An exposed β-strand edge poses a particular chemical problem: a binder has to meet its backbone hydrogen-bonding groups in register while fitting side chains around the charged and greasy residues beside them. This site on a DUF3107 family protein from Corynebacterium combined such an edge with a hydrophobic loop near the C-terminus, and the binder was a nanobody. All structures and binding effects here were computed, not measured.

Target: MSVDIKIGFVGSQRELAIASREERDALNNKISAALTADGESVLELDDTVGHRYLIRTSRIAWVEVGEGHSRQVGFIGN

Starting nanobody: QVKLQESGGGLVQPGGSLRLSCASSVPLSSLDAMGWYRQAPGKQRELVAGIYSSGSTEYADSVKGRFTISRDDAKNTVFLQMNSLTTEDTAVYYCNAIERRGGAAFAYWGQGTQVTVSS

Here is the predicted structure of the unmutated complex.
């Protein structure tokens, strides 16, 4: 089972969806801490195949943490 | 970076037809999927139609038989042919493209084109 994380970026028409194997509560805590940190901060997320994403929190507009599946092609939807 | 530009929206009477176009700044073969979403006032954005790199297509139940998604690789463009339009089809239509990498996907969105079905 994986947790889907969707990230919207400031001033961008691009979204990033990451399937994570981390526990949902751990993800919520890490993301919340990163979004509320003072100054420069980086959010680190690992996907289900071992790619790590280092995201500058100043560029994040919103994050959605939801239940989902890693899809081979899938559309990032509602 | 993928940039998408929609066109073809407008005002049309019920029963009419429109064709939406979405031009991609990259070859369509470099994308895993493209599609159309729509958002009516006060509603969530919903998938209307998608076309995968395999050529397989997907449609929302509400548009099956009336809408057709297609692609022209030579023009880097995806189309949505919309027939038998009703007022319930009124929405902003967004082009979407998906580029997959490992356990993640990048989604790219166009700015949207308004479709209004009104007598």
């Amino acid at each position: 089972m994986s947790v889907d994380i969707k990230i919207g970026f400031v001033g961008s028409q691009r979204e990033l969806a990451i399937a994570s194997r981390e526990e949902r509560d751990a993800l919520n805590n890490k993301i919340s801490a990163a979004l509320t940190a003072d100054g420069e901060s980086v959010l680190e997320l690992d996907d289900t195949v071992g790619h790590r994403y280092l995201i500058r929190t100043s560029r994040i507009a919103w994050v959605e943490v939801g239940e989902g599946h890693s899809r081979q092609v899938g559309f990032i939807g509602n | 970076q993928v940039k998408l530009q929609e066109s073809g929206g407008g005002l049309v009477q019920p029963g009419g037809s429109l064709r939406l176009s979405c031009a991609s700044s990259v070859p369509l073969s470099s994308l895993d999927a493209m599609g159309w979403y729509r958002q009516a006032p006060g509603k969530q954005r919903e998938l209307v139609a998608g076309i995968y790199s395999s050529g397989s297509t997907e449609y929302a139940d509400s548009v099956k038989g009336r809408f057709t998604i297609s692609r022209d690789d030579a023009k880097n463009t995806v189309f949505l042919q919309m027939n038998s339009l009703t007022t319930e089809d009124t929405a902003v239509y967004y082009c979407n493209a998906i580029e997959r990498r490992g356990g993640a996907a990048f989604a790219y969105w166009g700015q949207g084109t308004q479709v209004t079905v009104s007598s």

Numbering is sequential along each chain, not an antibody scheme. In the starting model, CDR3 and the following W109 paired with the target backbone from Q13 to A19, while the nanobody's A33, Y37, L47 and I98 surrounded target F75. Each variant was made from the template, meaning the best design so far.

Changing D to G at position 32, in CDR1, weakened predicted binding. D32 had no steady target contact and the variant could not be placed reliably, so contacts don't explain the loss.

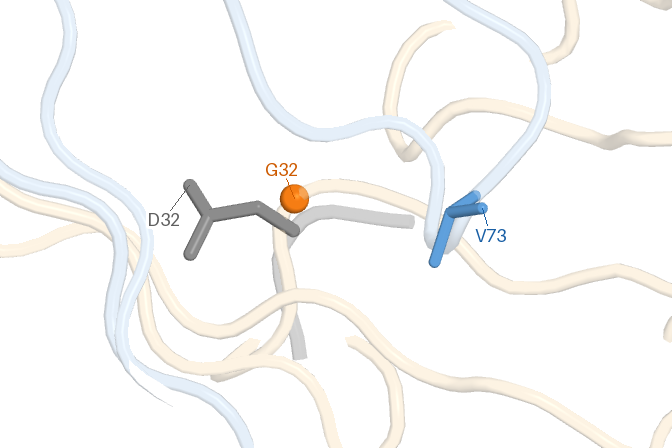
D to G at position 32 near target V73, with the old side chain gray, the new one orange and target residues blue. The close-ups each come from a single predicted structure, whose polar contacts are dashed; only those that persist from model to model count as bonds in the text.

R to P at position 100, in CDR3, also gave weaker predicted binding. The arginine had only grazed target Q72, V73 and G74, and the variant's pose was uncertain. Proline may have restricted the loop's shape.

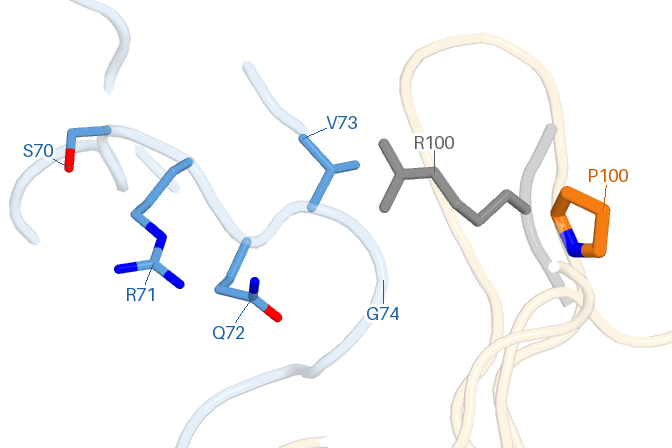
R to P at position 100, with target S70 through G74.

With I to W at position 98, predicted binding was much weaker. This CDR3 isoleucine had rested against target F75 and I76. No dependable pose emerged with tryptophan, whose indole was plausibly too large for the space.

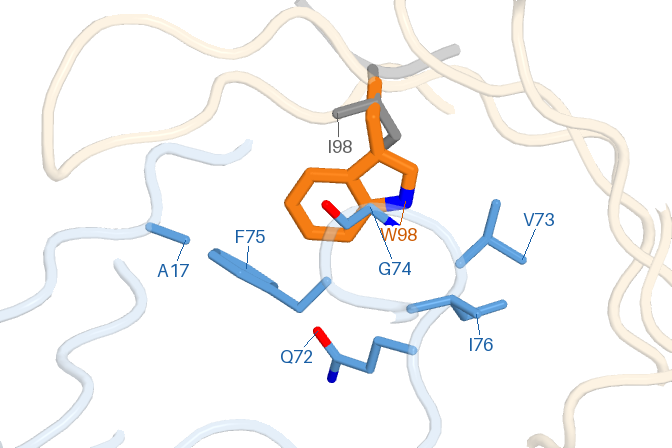
I to W at position 98, beside target F75 and I76.

D to I at position 32 sharply weakened predicted binding and left the pose unresolved. Since both glycine and isoleucine fared poorly, the aspartate may have supported the nanobody's own loop structure.

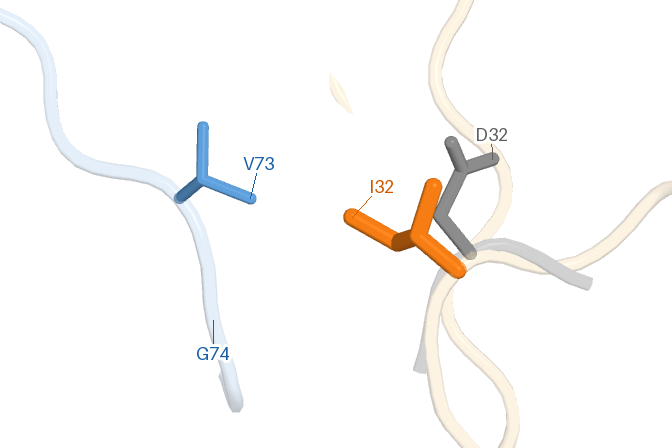
D to I at position 32, near target V73 and G74.

G to A at position 103, in CDR3, made predicted binding weaker. The glycine backbone had hydrogen-bonded to target D47 and the backbone of A19. Even a methyl group may have disturbed that arrangement, though the variant's pose was too uncertain to tell.

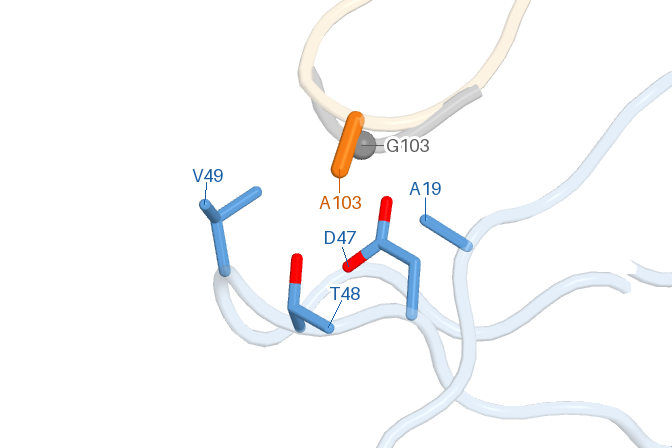
G to A at position 103, with target A19 and D47.

A to I at position 107, in CDR3, made predicted binding stronger. The backbone hydrogen bond to target E15 stayed, while side-chain packing moved from target I76 to E15. Isoleucine favors β-strands and can cover a glutamate's methylenes, either of which could have helped. This variant became the template.

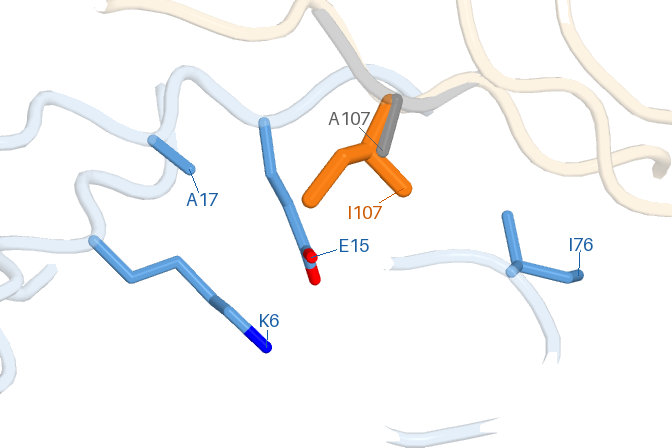
A to I at position 107, with target E15 and I76.

Predicted binding became much weaker with I to S at position 107. Serine kept the backbone bond to target E15 but lost the packing against it, suggesting that the side chain mattered as well as the strand pairing.

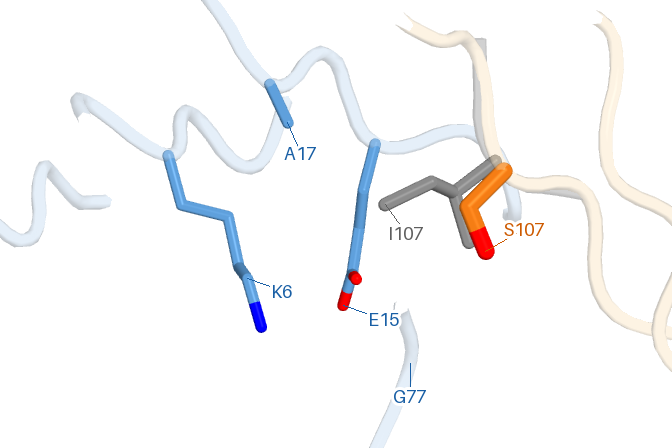
I to S at position 107, near target K6 and E15.

R to P at position 101, in CDR3, greatly weakened predicted binding. Arginine had brushed target D47 and Y53, and proline just reached target H51. Such marginal contacts explain little, so backbone restriction seems the likelier cause.

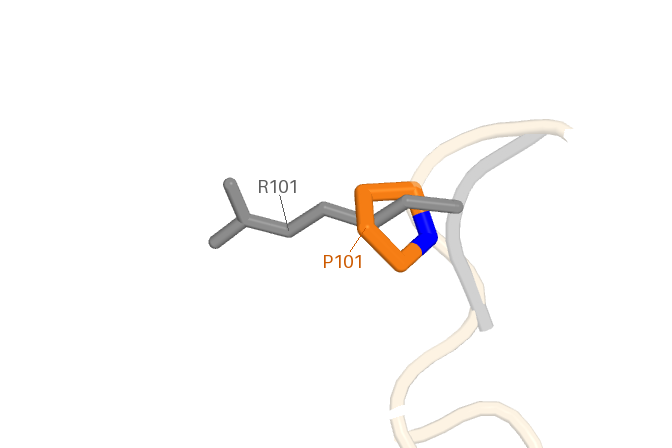
R to P at position 101, with no target residue near enough to draw.

F to W at position 106, in CDR3, strengthened predicted binding. In the template, phenylalanine had packed only against target L16, whereas tryptophan reached F9, R14, E15 and L16. The nanobody's A33 and Y52 also gained contact with target I76, and its I107 with target K6. The broader ring probably covered this mix of hydrophobic residues and long charged side chains more completely. W106 joined I107 in the template.

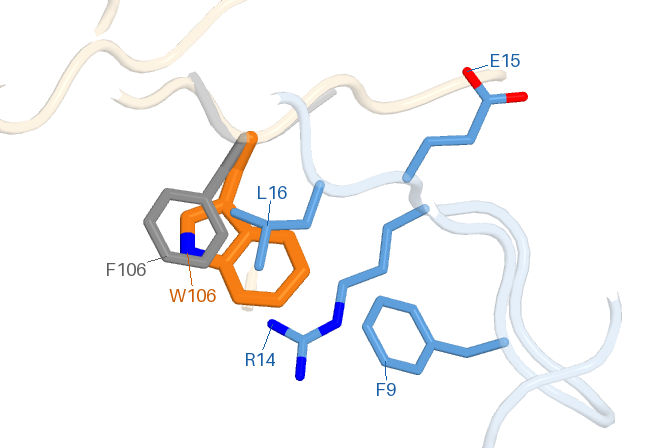
F to W at position 106, with target F9, R14, E15 and L16.

S to N at position 54, in CDR2, left predicted binding about the same. Neither small polar residue engaged the target steadily. Nanobody A33 lost contact with target I76 at no evident cost, and the template kept serine.

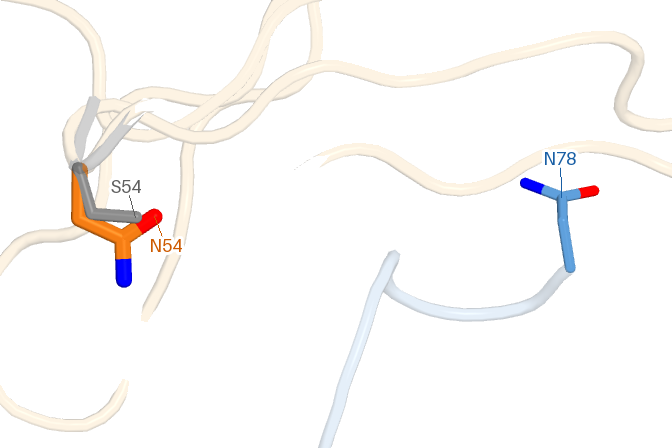
S to N at position 54, near target N78.

A to V at position 104, in CDR3, gave far weaker predicted binding. Alanine had sat against target I18 and Y53, and valine touched both plus L16. More contact need not mean a better fit: the branched side chain may have crowded a spot sized for a methyl group.

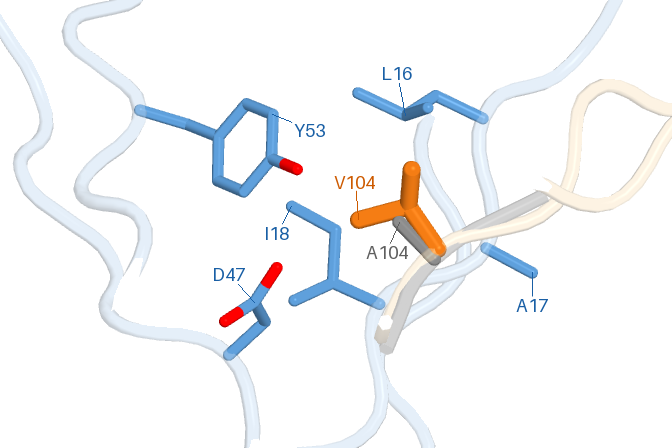
A to V at position 104, among target L16, I18 and Y53.

After G to R at position 103, predicted binding was much weaker. Arginine lay against target V49, but the hydrogen bonds to target A19 and D47 disappeared, as did contact between nanobody Q1 and target R14. That end of the strand pairing had apparently come undone.

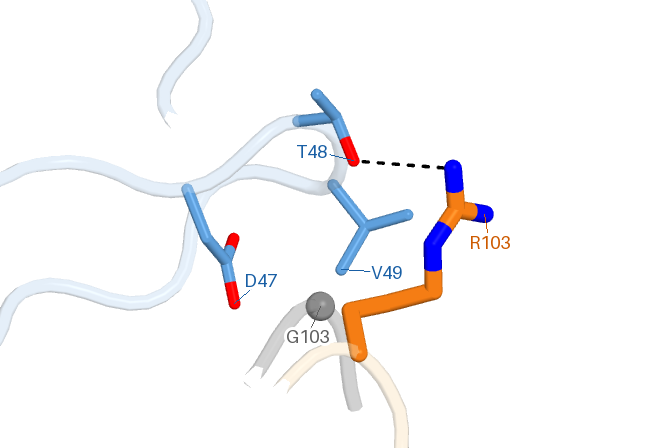
G to R at position 103, with target D47, T48 and V49.

G to L at position 103 likewise weakened predicted binding greatly. Leucine preserved the bond to target A19 and packed against T48 and V49, but lost the bond to D47. Nanobody R100 and I107 picked up target Q72 and A17, respectively, while its A33 and Y52 let go of target I76. The added packing evidently did not compensate.

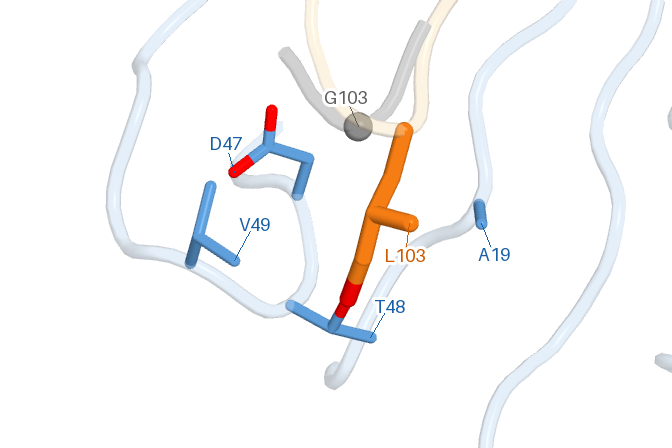
G to L at position 103, with target A19, D47, T48 and V49.

G to S at position 102, in CDR3, made no real difference to predicted binding and was not kept. Both residues skimmed target D47, V49 and H51, with serine also brushing Y53. Nanobody A33 and Y52 lost target I76, and its G103 lost the bond to target D47, so those losses alone probably don't explain the leucine result.

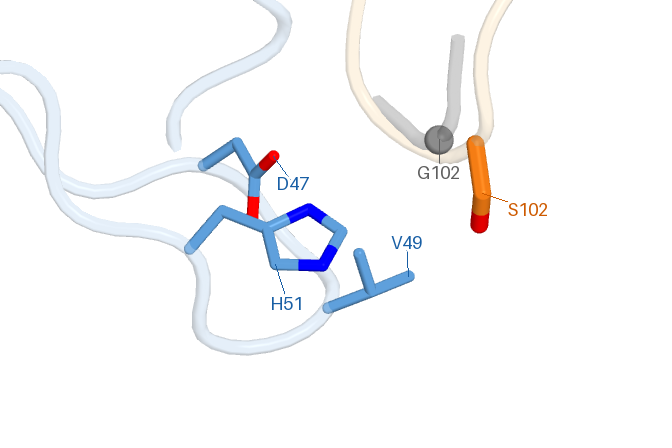
G to S at position 102, near target D47, V49 and H51.

I to H at position 107 weakened predicted binding. Histidine held the backbone bond to target E15 but gave up isoleucine's packing against K6 and E15, perhaps because a polar ring suited their aliphatic stems less well. Elsewhere, nanobody L47 and E58 gained contact with target I76 as A33 lost it, and nanobody W109 gained packing against target E15.

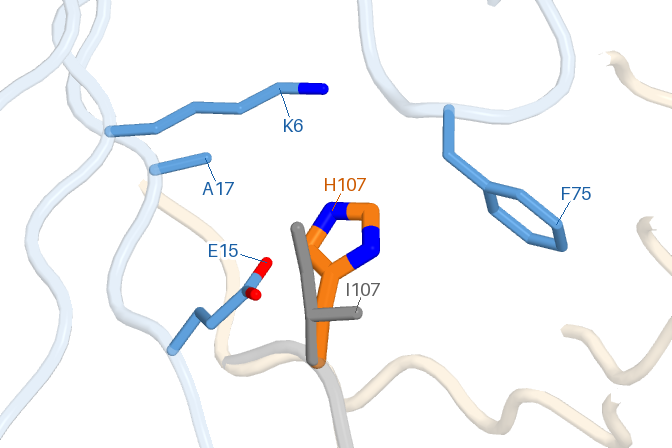
I to H at position 107, beside target K6 and E15.

Predicted binding was essentially unchanged by Y to I at position 52, in CDR2. Tyrosine had leaned on target I76, whereas isoleucine made no lasting contact. Nanobody E58 gained contact with that target residue and A33 lost it, suggesting some flexibility in how it was held. The template kept tyrosine.

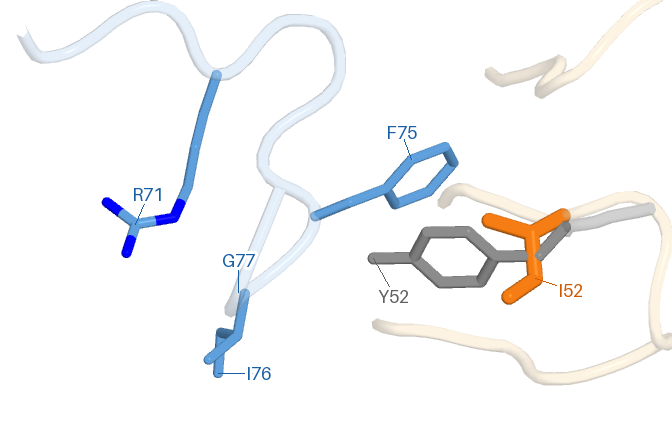
Y to I at position 52, near target F75 and I76.

Y to T at position 108, in CDR3, produced stronger predicted binding. Tyrosine had only packed against target R14, while threonine both packed and hydrogen-bonded there. A compact, strand-favoring residue with a hydroxyl plausibly suited the arginine. Nanobody Y37 also gained a hydrogen bond to the target G77 backbone, and its L47 and E58 met target I76, although its I107 stopped packing against target K6 and E15. T108 was carried into the template.

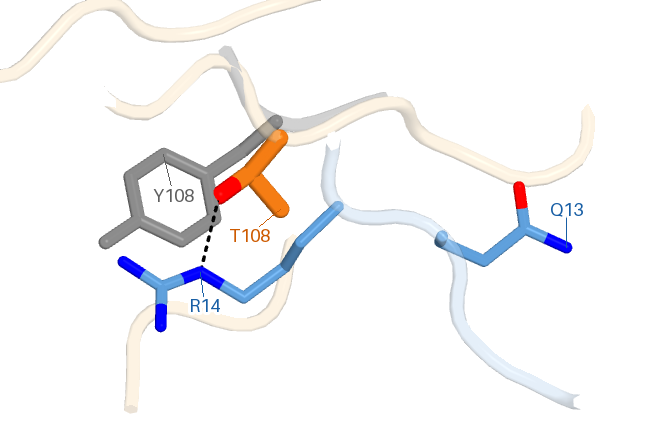
Y to T at position 108, with target Q13 and R14.

G to Y at position 103 led to weaker predicted binding. Tyrosine retained the backbone bond to target A19 and lay against D47 and V49, but the hydrogen bond to D47 was gone. With small, charged, aliphatic and aromatic replacements all losing ground, this position probably needed a backbone geometry easiest for glycine.

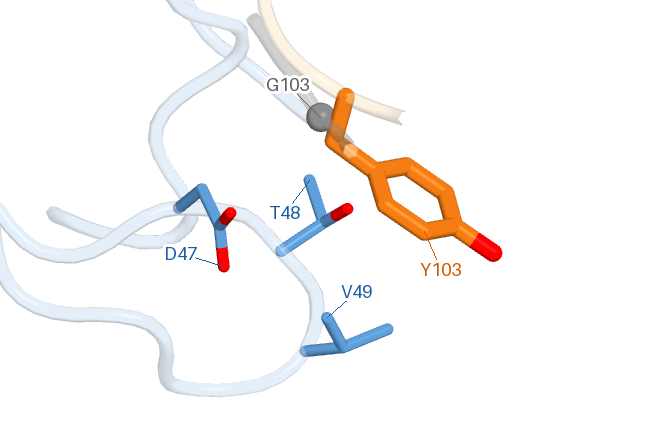
G to Y at position 103, with target D47, T48 and V49.

I to G at position 107 weakened predicted binding. Both residues made only the backbone bond to target E15, so their direct contacts don't explain the difference, though nanobody E58 lost target I76. Isoleucine may have helped by holding the strand in shape, which flexible glycine does poorly.

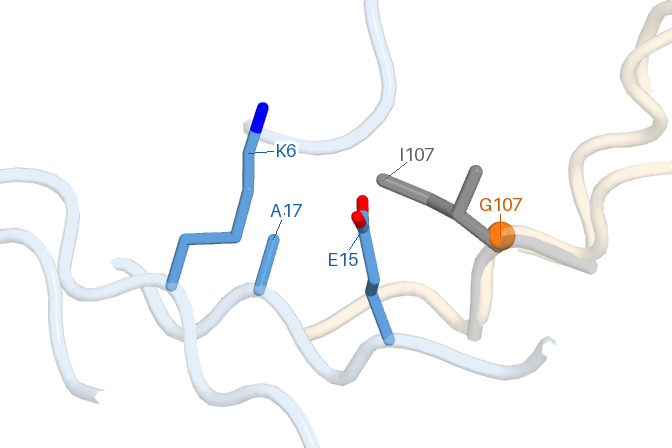
I to G at position 107, near target K6, E15 and A17.

The best design overall combined F to W at position 106, A to I at position 107 and Y to T at position 108. Its predicted binding was much stronger than the starting nanobody's, and its interface was modelled with confidence.

Final nanobody: QVKLQESGGGLVQPGGSLRLSCASSVPLSSLDAMGWYRQAPGKQRELVAGIYSSGSTEYADSVKGRFTISRDDAKNTVFLQMNSLTTEDTAVYYCNAIERRGGAAWITWGQGTQVTVSS

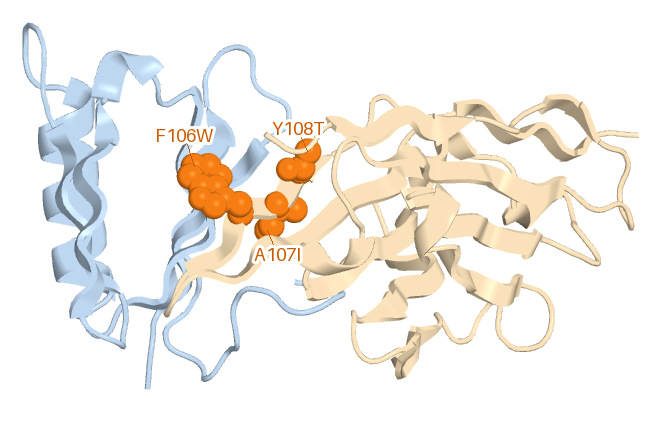
The final complex, with the target pale blue, the nanobody pale orange and side chains that differ from the start as orange spheres.

For this target, the predictions favor a binder strand whose positions 103, 105, 107 and 109 pair with the backbone of target A19, A17, E15 and Q13. Along it, they favor glycine at 103, a small alanine at 104 against target I18 and Y53, a broad aromatic at 106 spanning target F9 and L16, a β-branched hydrophobic residue at 107, and a compact hydrogen-bonding partner for target R14 at 108. The binder's I98 and the surrounding CDR and framework residues hold target F75 and I76, with some latitude at binder positions 52 and 54. The predictions argue against replacing the binder's D32 or G103, putting proline at 100 or 101, adding bulk at 98 or 104, and using glycine or a polar residue at 107.